# Designing a minibinder for a bacterial sensory transduction regulator

The target is a bacterial sensory transduction regulator from Selenomonadaceae, or possibly one domain of it. The site combines strand residues, neighboring loops and a helix face, and the binder is a helical protein of 70 residues.

Target sequence: MAEEKKGVETNTKALQFQEFLMENEIDVFSTESTDDARQTVIFRSRIEACGQILPMAIFIDTSIFTIIRTQIIAALPADRQPRIKAYLNELNLRFKIFKYYMRDDGTVFLEVCLPFVDETFDSKMVQLILSVIVQHLEDTYEEIMGHIWGGE

Starting binder: SVQELLRRLPEDQQAMVRELVEMARQGTELSAIFDRLPRFGDEKGLSKGDPHRIWNIAMELVAEARAARQ

Predicted structure:
Amino acid sequence: MAEEKKGVETNTKALQFQEFLMENEIDVFSTESTDDARQTVIFRSRIEACGQILPMAIFIDTSIFTIIRTQIIAALPADRQPRIKAYLNELNLRFKIFKYYMRDDGTVFLEVCLPFVDETFDSKMVQLILSVIVQHLEDTYEEIMGHIWGGE
Amino acid sequence: SVQELLRRLPEDQQAMVRELVEMARQGTELSAIFDRLPRFGDEKGLSKGDPHRIWNIAMELVAEARAARQ
Repeated sequence: MAEEKKGVETNTKALQFQEFLMENEIDVFSTESTDDARQTVIFRSRIEACGQILPMAIFIDTSIFTIIRTQIIAALPADRQPRIKAYLNELNLRFKIFKYYMRDDGTVFLEVCLPFVDETFDSKMVQLILSVIVQHLEDTYEEIMGHIWGGE
Repeated sequence: SVQELLRRLPEDQQAMVRELVEMARQGTELSAIFDRLPRFGDEKGLSKGDPHRIWNIAMELVAEARAARQ
């Protein structure tokens, strides 16, 4: 990869992750550079857990925070949102590293934030956390499905 | 792609996705579309996870269709 021009901050973490993917022949991600102030690169794929194939994205920018975002459910109807928001709060209370939240349109995400400075960025840790997310979703699957689709 | 995800579903579930997408195209209230799914599960013997997968695929198709018109 060419080095960044003088005066624009280079996103060395995204370059490192991209090289990791290439070196390990991991081709399941599409990559989008947003050319924003923090030079965000978005690595998009899907995560499979308990027969669900969920959109997932990894956001790497020049800040110290790498974000892994998994979409749990699209567009939950408005009359379901208050009850599900209360349940998401309970999940957030129970788990240390997972952030569940709902967007205004009712879409629910599960997010993990990993702190890395450039010197400590670790592509293998990102990959490991993806496995942790899959295991978590498999462990909580029936509970989550019961709250979304069940009577209570 | 979401079209590939749709094609991988059993045919009765593909039909359910198409029904939900058509309801959305006709302007059916989202909560009515959502409520349709548990009834399908009971009538078709779907597992608890099948409504979730069907909903997500349907809503992704709806979002793609709306983006294409814009």

All structures and binding changes here are a computer model's predictions, not experimental observations. Each step mutates the running best, initially the starting binder. Mutated residues belong to the binder, and the residues they contact belong to the target.

## Helices 3 and 4 along the target's strands and loops

Step 1 is L30F+W55Q+N56S. Leu30 rests on Ala75 and Pro77, Trp55 lies against Ile73 and Trp149 while hydrogen bonding to Ala74's backbone, and Asn56 bonds to the backbone of Ile72 and Ala74. If tested, the variant is expected to come out far behind the running best. The model cannot place it reliably, perhaps because shorter Ser56 cannot reach the backbone and Gln55 lacks a ring to pack with.

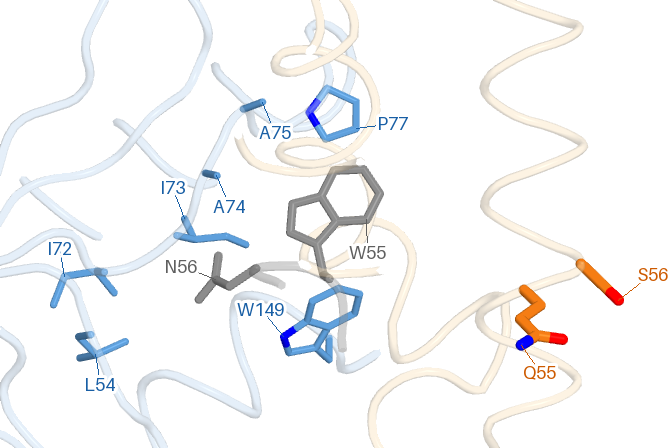
W55Q+N56S overlaid on the earlier pose near Ile72, Ala74 and Trp149, with old side chains gray, new ones orange and target residues blue. Here and below, any dashes link polar atoms that lie close in one sampled model; only those that persist from model to model count as bonds in the text.

Step 2, S31E+F34Q, changes a serine that grazes Pro77 and Asp79 and a phenylalanine nestled against Leu76, Pro77, Arg80 and Trp149. Predicted engagement of the target wanes sharply, and no dependable pose emerges. Glu31 might repel Asp79, but the two mutations cannot be separated here.

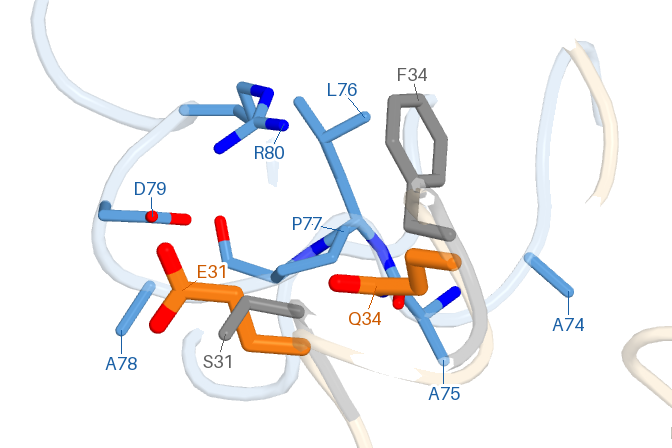
S31E+F34Q overlaid on the earlier pose near Pro77, Asp79 and Arg80.

Step 3 is H52F. His52 touches Gln52, Ile73, Met145 and Trp149, and hydrogen bonds to Trp149 and Ile72's backbone. Against the target, this form is predicted to perform worse than the running best. Phe52 reaches Tyr141 and Ile148 but makes neither bond, and the binder's Asn56 lets go of Ile72. Extra nonpolar contact apparently cannot replace histidine's polar fit.

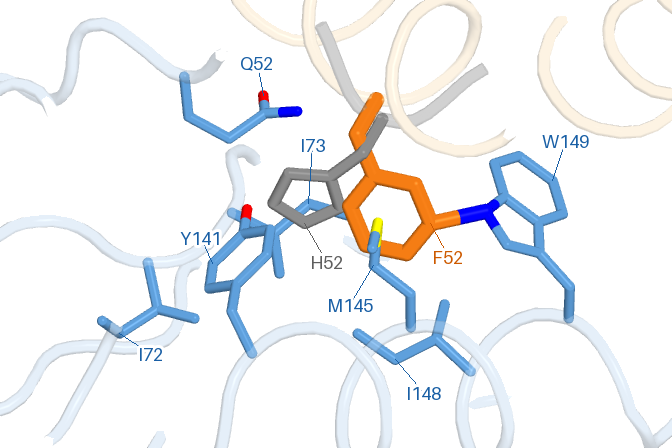
H52F among Ile72, Ile73, Tyr141, Met145 and Trp149.

Step 4 combines V2E+P51W+W55V. Val2 only brushes Arg46, Pro51 leans on Trp149, and Trp55 spans Ile73, Ala74 and Trp149. The modeled complex suggests that these mutations greatly loosen binding. Trp51 and Val55 both touch Trp149, and Glu2 finds no lasting partner. Position 55 loses Ile73 and the Ala74 bond, plausibly because valine is small and has no side-chain donor.

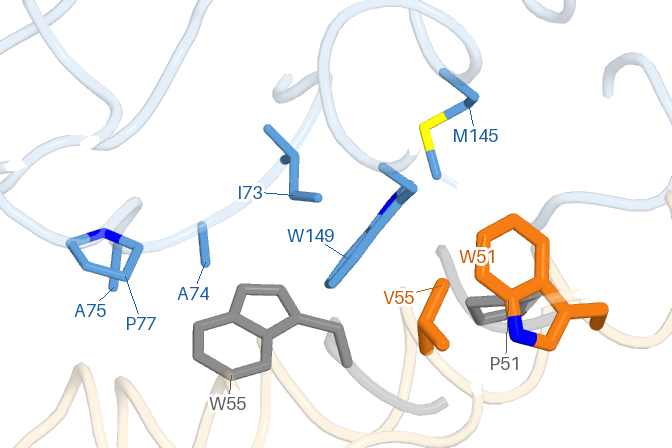
P51W+W55V beside Ile73, Ala74 and Trp149.

Step 5 is L5A+G49L+N56I. Leu5 packs against Arg46 and Ile53, Gly49's backbone bonds to Gln52, and Asn56 holds Ile72 and Ala74. In a test, the variant should fall well behind the running best. Its placement is uncertain, though one likely cost is that isoleucine cannot supply asparagine's side-chain hydrogen bonds.

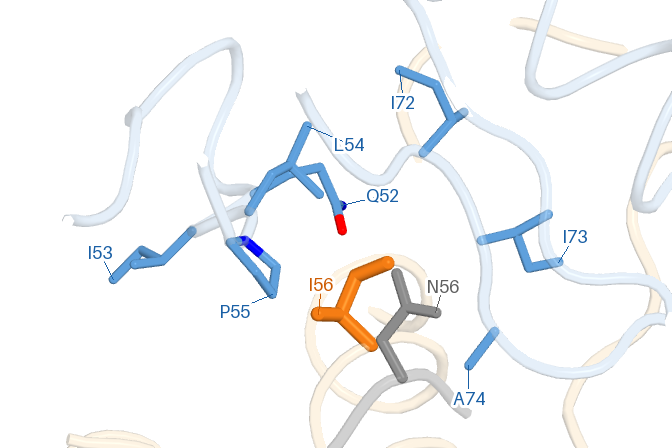
N56I overlaid on the earlier pose near Ile72, Ile73 and Ala74.

Step 6, L5V+H52N+W55F, replaces Leu5 at Arg46 and Ile53, along with His52 and Trp55, which flank Ile73 and bond to the backbone on either side. Modeled engagement drops steeply. Val5 keeps only Ile53, Asn52 makes just a backbone bond to Gln52, and Phe55 packs on Ile73, Met145 and Trp149 without bonding to Ala74. Losing both backbone anchors may explain the decline.

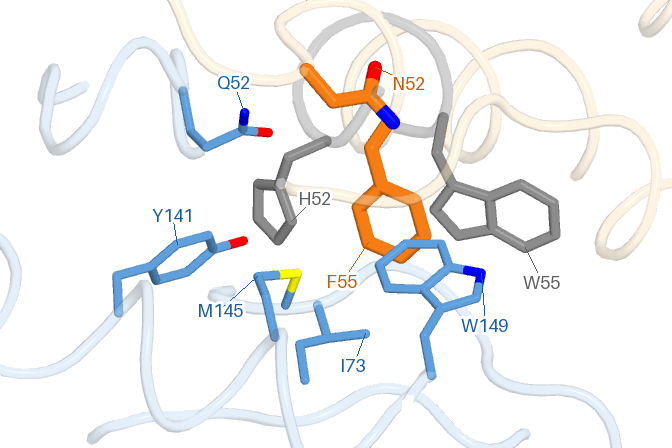
H52N+W55F near Gln52, Ile73 and Trp149, with the old binder overlaid on the new pose.

## Around the target's Trp149

Step 7 is P51D alone, replacing the proline that leans on Trp149. This form is predicted to perform much worse than the running best, and it has no trustworthy pose. A short, negatively charged side chain is probably a poor partner for the tryptophan's ring.

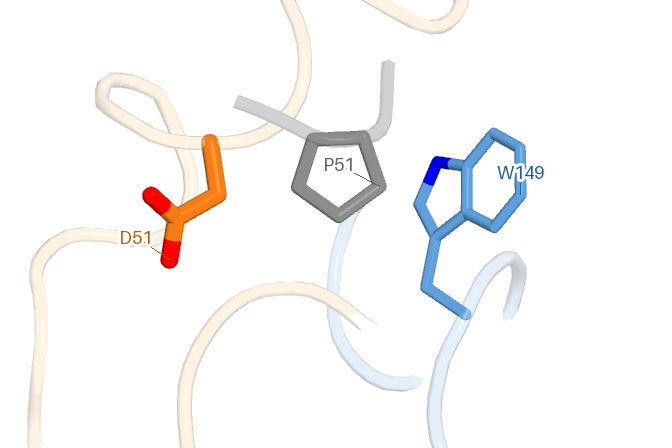
P51D overlaid on the earlier pose beside Trp149.

Step 8 is G49Y+H52V+M59W. Gly49 bonds to Gln52, His52 bonds to Ile72 and Trp149, and Met59 rests on Ala74. The model suggests looser binding than the running best. Tyr49 has no stable contact, while Trp59 adds Ala75. Val52 packs against Ile73, Tyr141, Met145 and Trp149, so the missing hydrogen bonds at 49 and 52 seem the likelier cost.

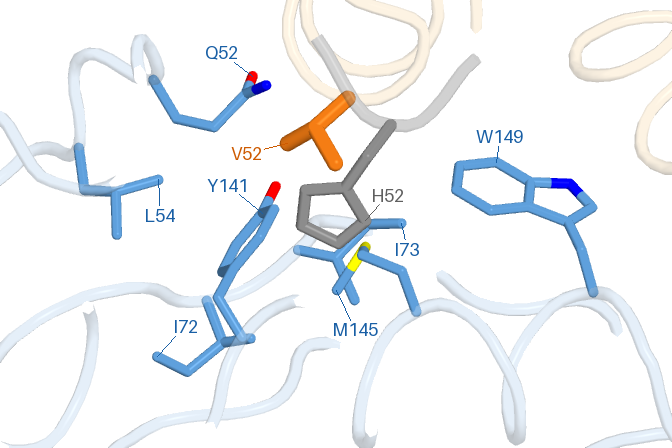
H52V among Ile73, Tyr141, Met145 and Trp149.

Step 9 is P38L+G41M+K48H. Pro38 and Gly41 make no sustained contact, and Lys48 just skims Met145. If tested, the variant is predicted to come out ahead, and it becomes the running best. All three new side chains meet Trp149, and His48 also covers Met145, Gly146 and Gly150. Enclosing the tryptophan probably helps by burying nonpolar surface, though no single mutation can take the credit.

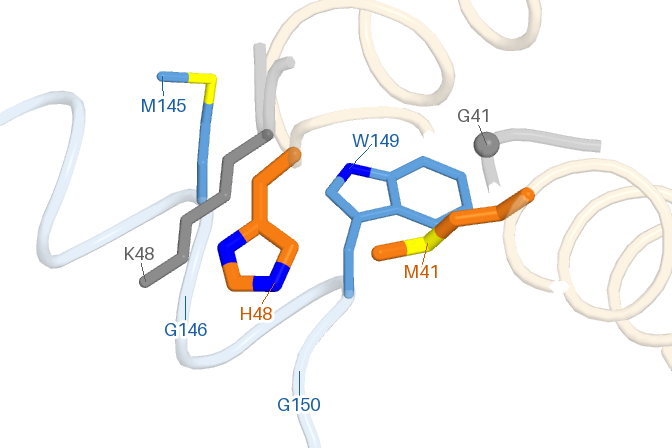
G41M+K48H beside Met145, Gly146, Trp149 and Gly150.

Step 10, F34Q+L38I, changes Phe34, still against Leu76, Pro77, Arg80 and Trp149, and Leu38, against Trp149. Computed engagement weakens greatly. Gln34 bonds to Ala75's backbone and keeps Pro77, while Ile38 only grazes Pro77 and Arg80. The binder's Asp35 also loses its salt bridge to Arg80. Both positions leave Trp149, which may uncover too much of it at once.

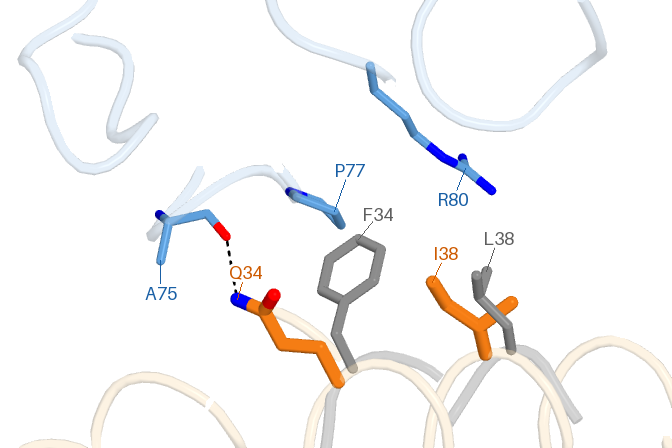
F34Q+L38I near Ala75, Pro77 and Arg80, with the old binder overlaid on the new pose.

## The start of the binder's helix 4

Step 11 is G49P+H52F. Gly49 bonds to Gln52, and His52 now bonds to Tyr141 as well as Ile72 and Trp149. The modeled form performs far worse than the running best. Pro49 keeps its bond and touches Tyr141. Phe52 packs broadly but makes no hydrogen bonds, and Asn56 again releases Ile72, suggesting the same problem as in step 3.

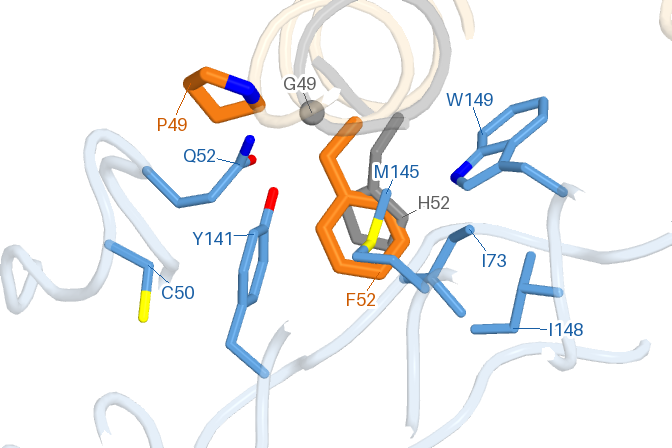
G49P+H52F near Gln52, Tyr141, Met145 and Trp149.

Step 12 is S31A+P51V+H52Y. Ser31 skims Pro77 and Asp79, Pro51 touches Trp149, and His52 bonds to Ile72, Tyr141 and Trp149. The modeled complex points to much looser binding. Ala31 and Val51 keep the old contacts. Tyr52 retains the Ile72 bond but loses Tyr141 and Trp149, and Asn56's bond to Ile72 disappears. The larger ring may not fit this spot.

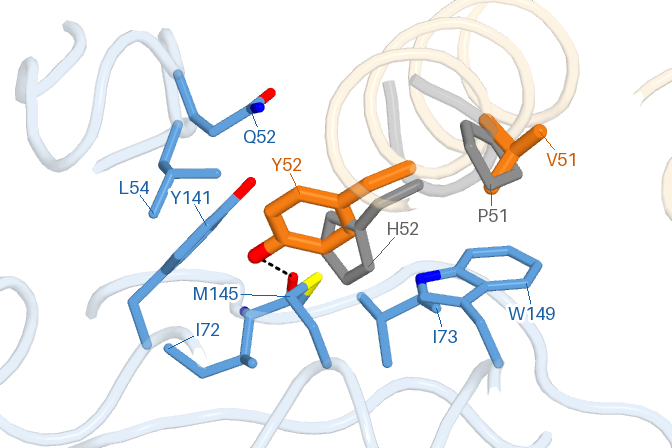
P51V+H52Y near Ile72, Tyr141, Met145 and Trp149.

Step 13, P51R+E64K, replaces the proline on Trp149 and a glutamate with no regular target contact. The prediction puts this variant ahead of the running best, so both mutations carry forward. Arg51 stays on Trp149, and Lys64 has no steady partner. Trp55 gains Pro77, while Leu30 loses Ala75 and Pro77 and Phe34 loses Leu76. Arginine may suit the aromatic ring, or added positive charge may suit this acidic target, but the contacts do not settle it.

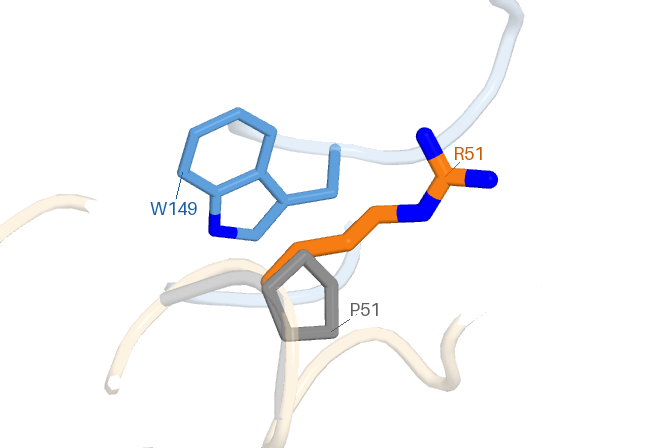
P51R beside Trp149.

Step 14 is I54V, at a residue with no persistent target contact. Predicted engagement is essentially unchanged, and the running best stays. Val54 makes no lasting contact either, so the deleted carbon probably matters little.

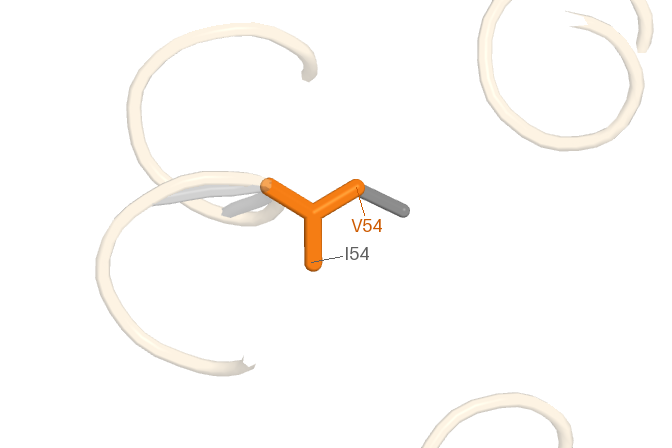
I54V, with no target residue near enough to draw.

## Helix 3 and the rim of the site

Step 15 is M41Y+G49Q. Met41 lies on Trp149, and Gly49's backbone bonds to Gln52. Against the target, this form is expected to perform worse than the running best. Both contacts survive, and Gln49 adds Met145 and a bond to Cys50's backbone. The contacts leave the decline unexplained.

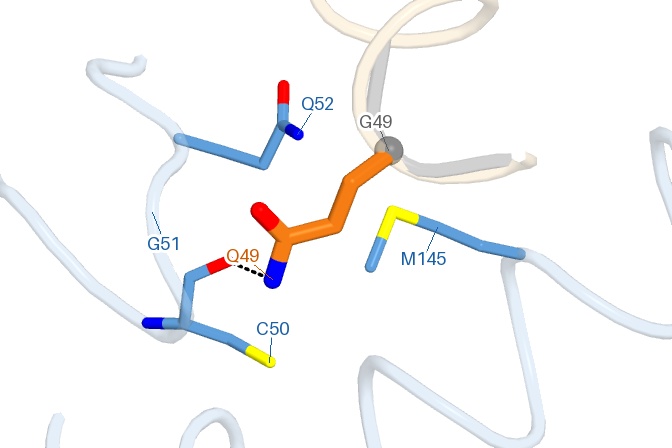
G49Q near Cys50, Gln52 and Met145.

Step 16 is F34Q alone, with Phe34 now resting only on Ala75 and Pro77. The modeled complex suggests tighter binding, making this the running best. Gln34 keeps Pro77 and bonds to Ala75's backbone. Elsewhere in the binder, His48 bonds to Glu142 and Met59 reaches Ala75, while His48 leaves Gly146 and His52 leaves Trp149.

The same mutation fared badly in steps 2 and 10, with different partners and backgrounds. Here Phe34 has already left Trp149 and Leu38 is intact, so glutamine may gain a hydrogen bond at little cost in packing.

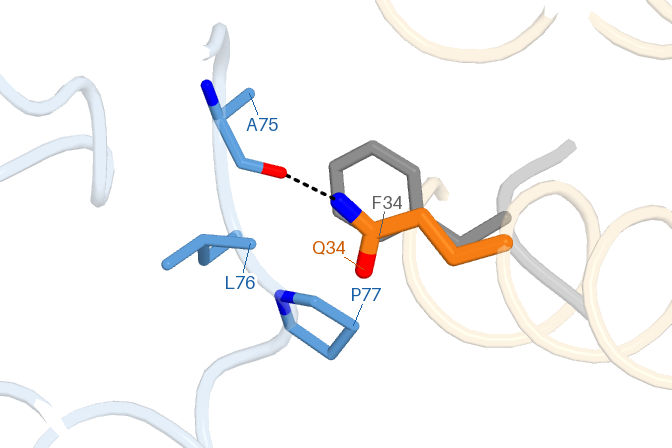
F34Q beside Ala75, Leu76 and Pro77.

## The complete interface

The best design overall carries F34Q+P38L+G41M+K48H+P51R+E64K. It is predicted to bind far better than the starting binder, with a confidently modeled interface.

Final binder: SVQELLRRLPEDQQAMVRELVEMARQGTELSAIQDRLLRFMDEKGLSHGDRHRIWNIAMELVAKARAARQ

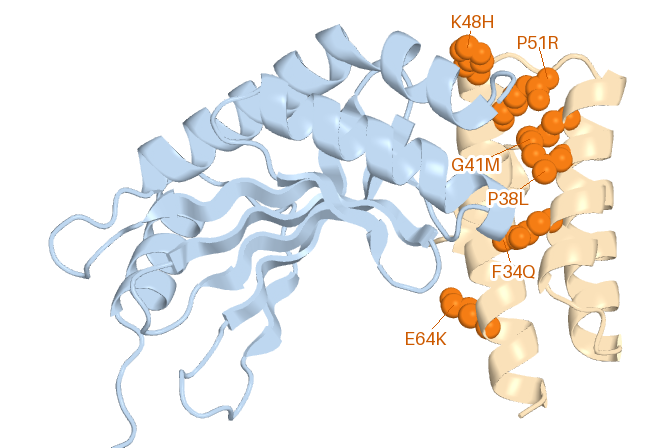
The whole final complex, with the target pale blue, the binder pale orange and side chains changed from the start as orange spheres.

The predictions favor a binder that hydrogen bonds to the target's exposed backbone: His52 to Ile72, Asn56 to Ile72 and Ala74, and Trp55 to Ala74. Every variant replacing one of these three fares worse, although only H52F isolates a position. Gly49 also looks best left alone, and glutamine at 34 can add a bond to Ala75 in the right background.

They also favor surrounding the target's Trp149 with nonpolar or flat side chains, here the binder's Leu38, Met41, His48, Arg51 and Trp55. They argue against aspartate at 51, against pulling both 34 and 38 away from that tryptophan at once, and against trading the central hydrogen bonds for extra nonpolar packing.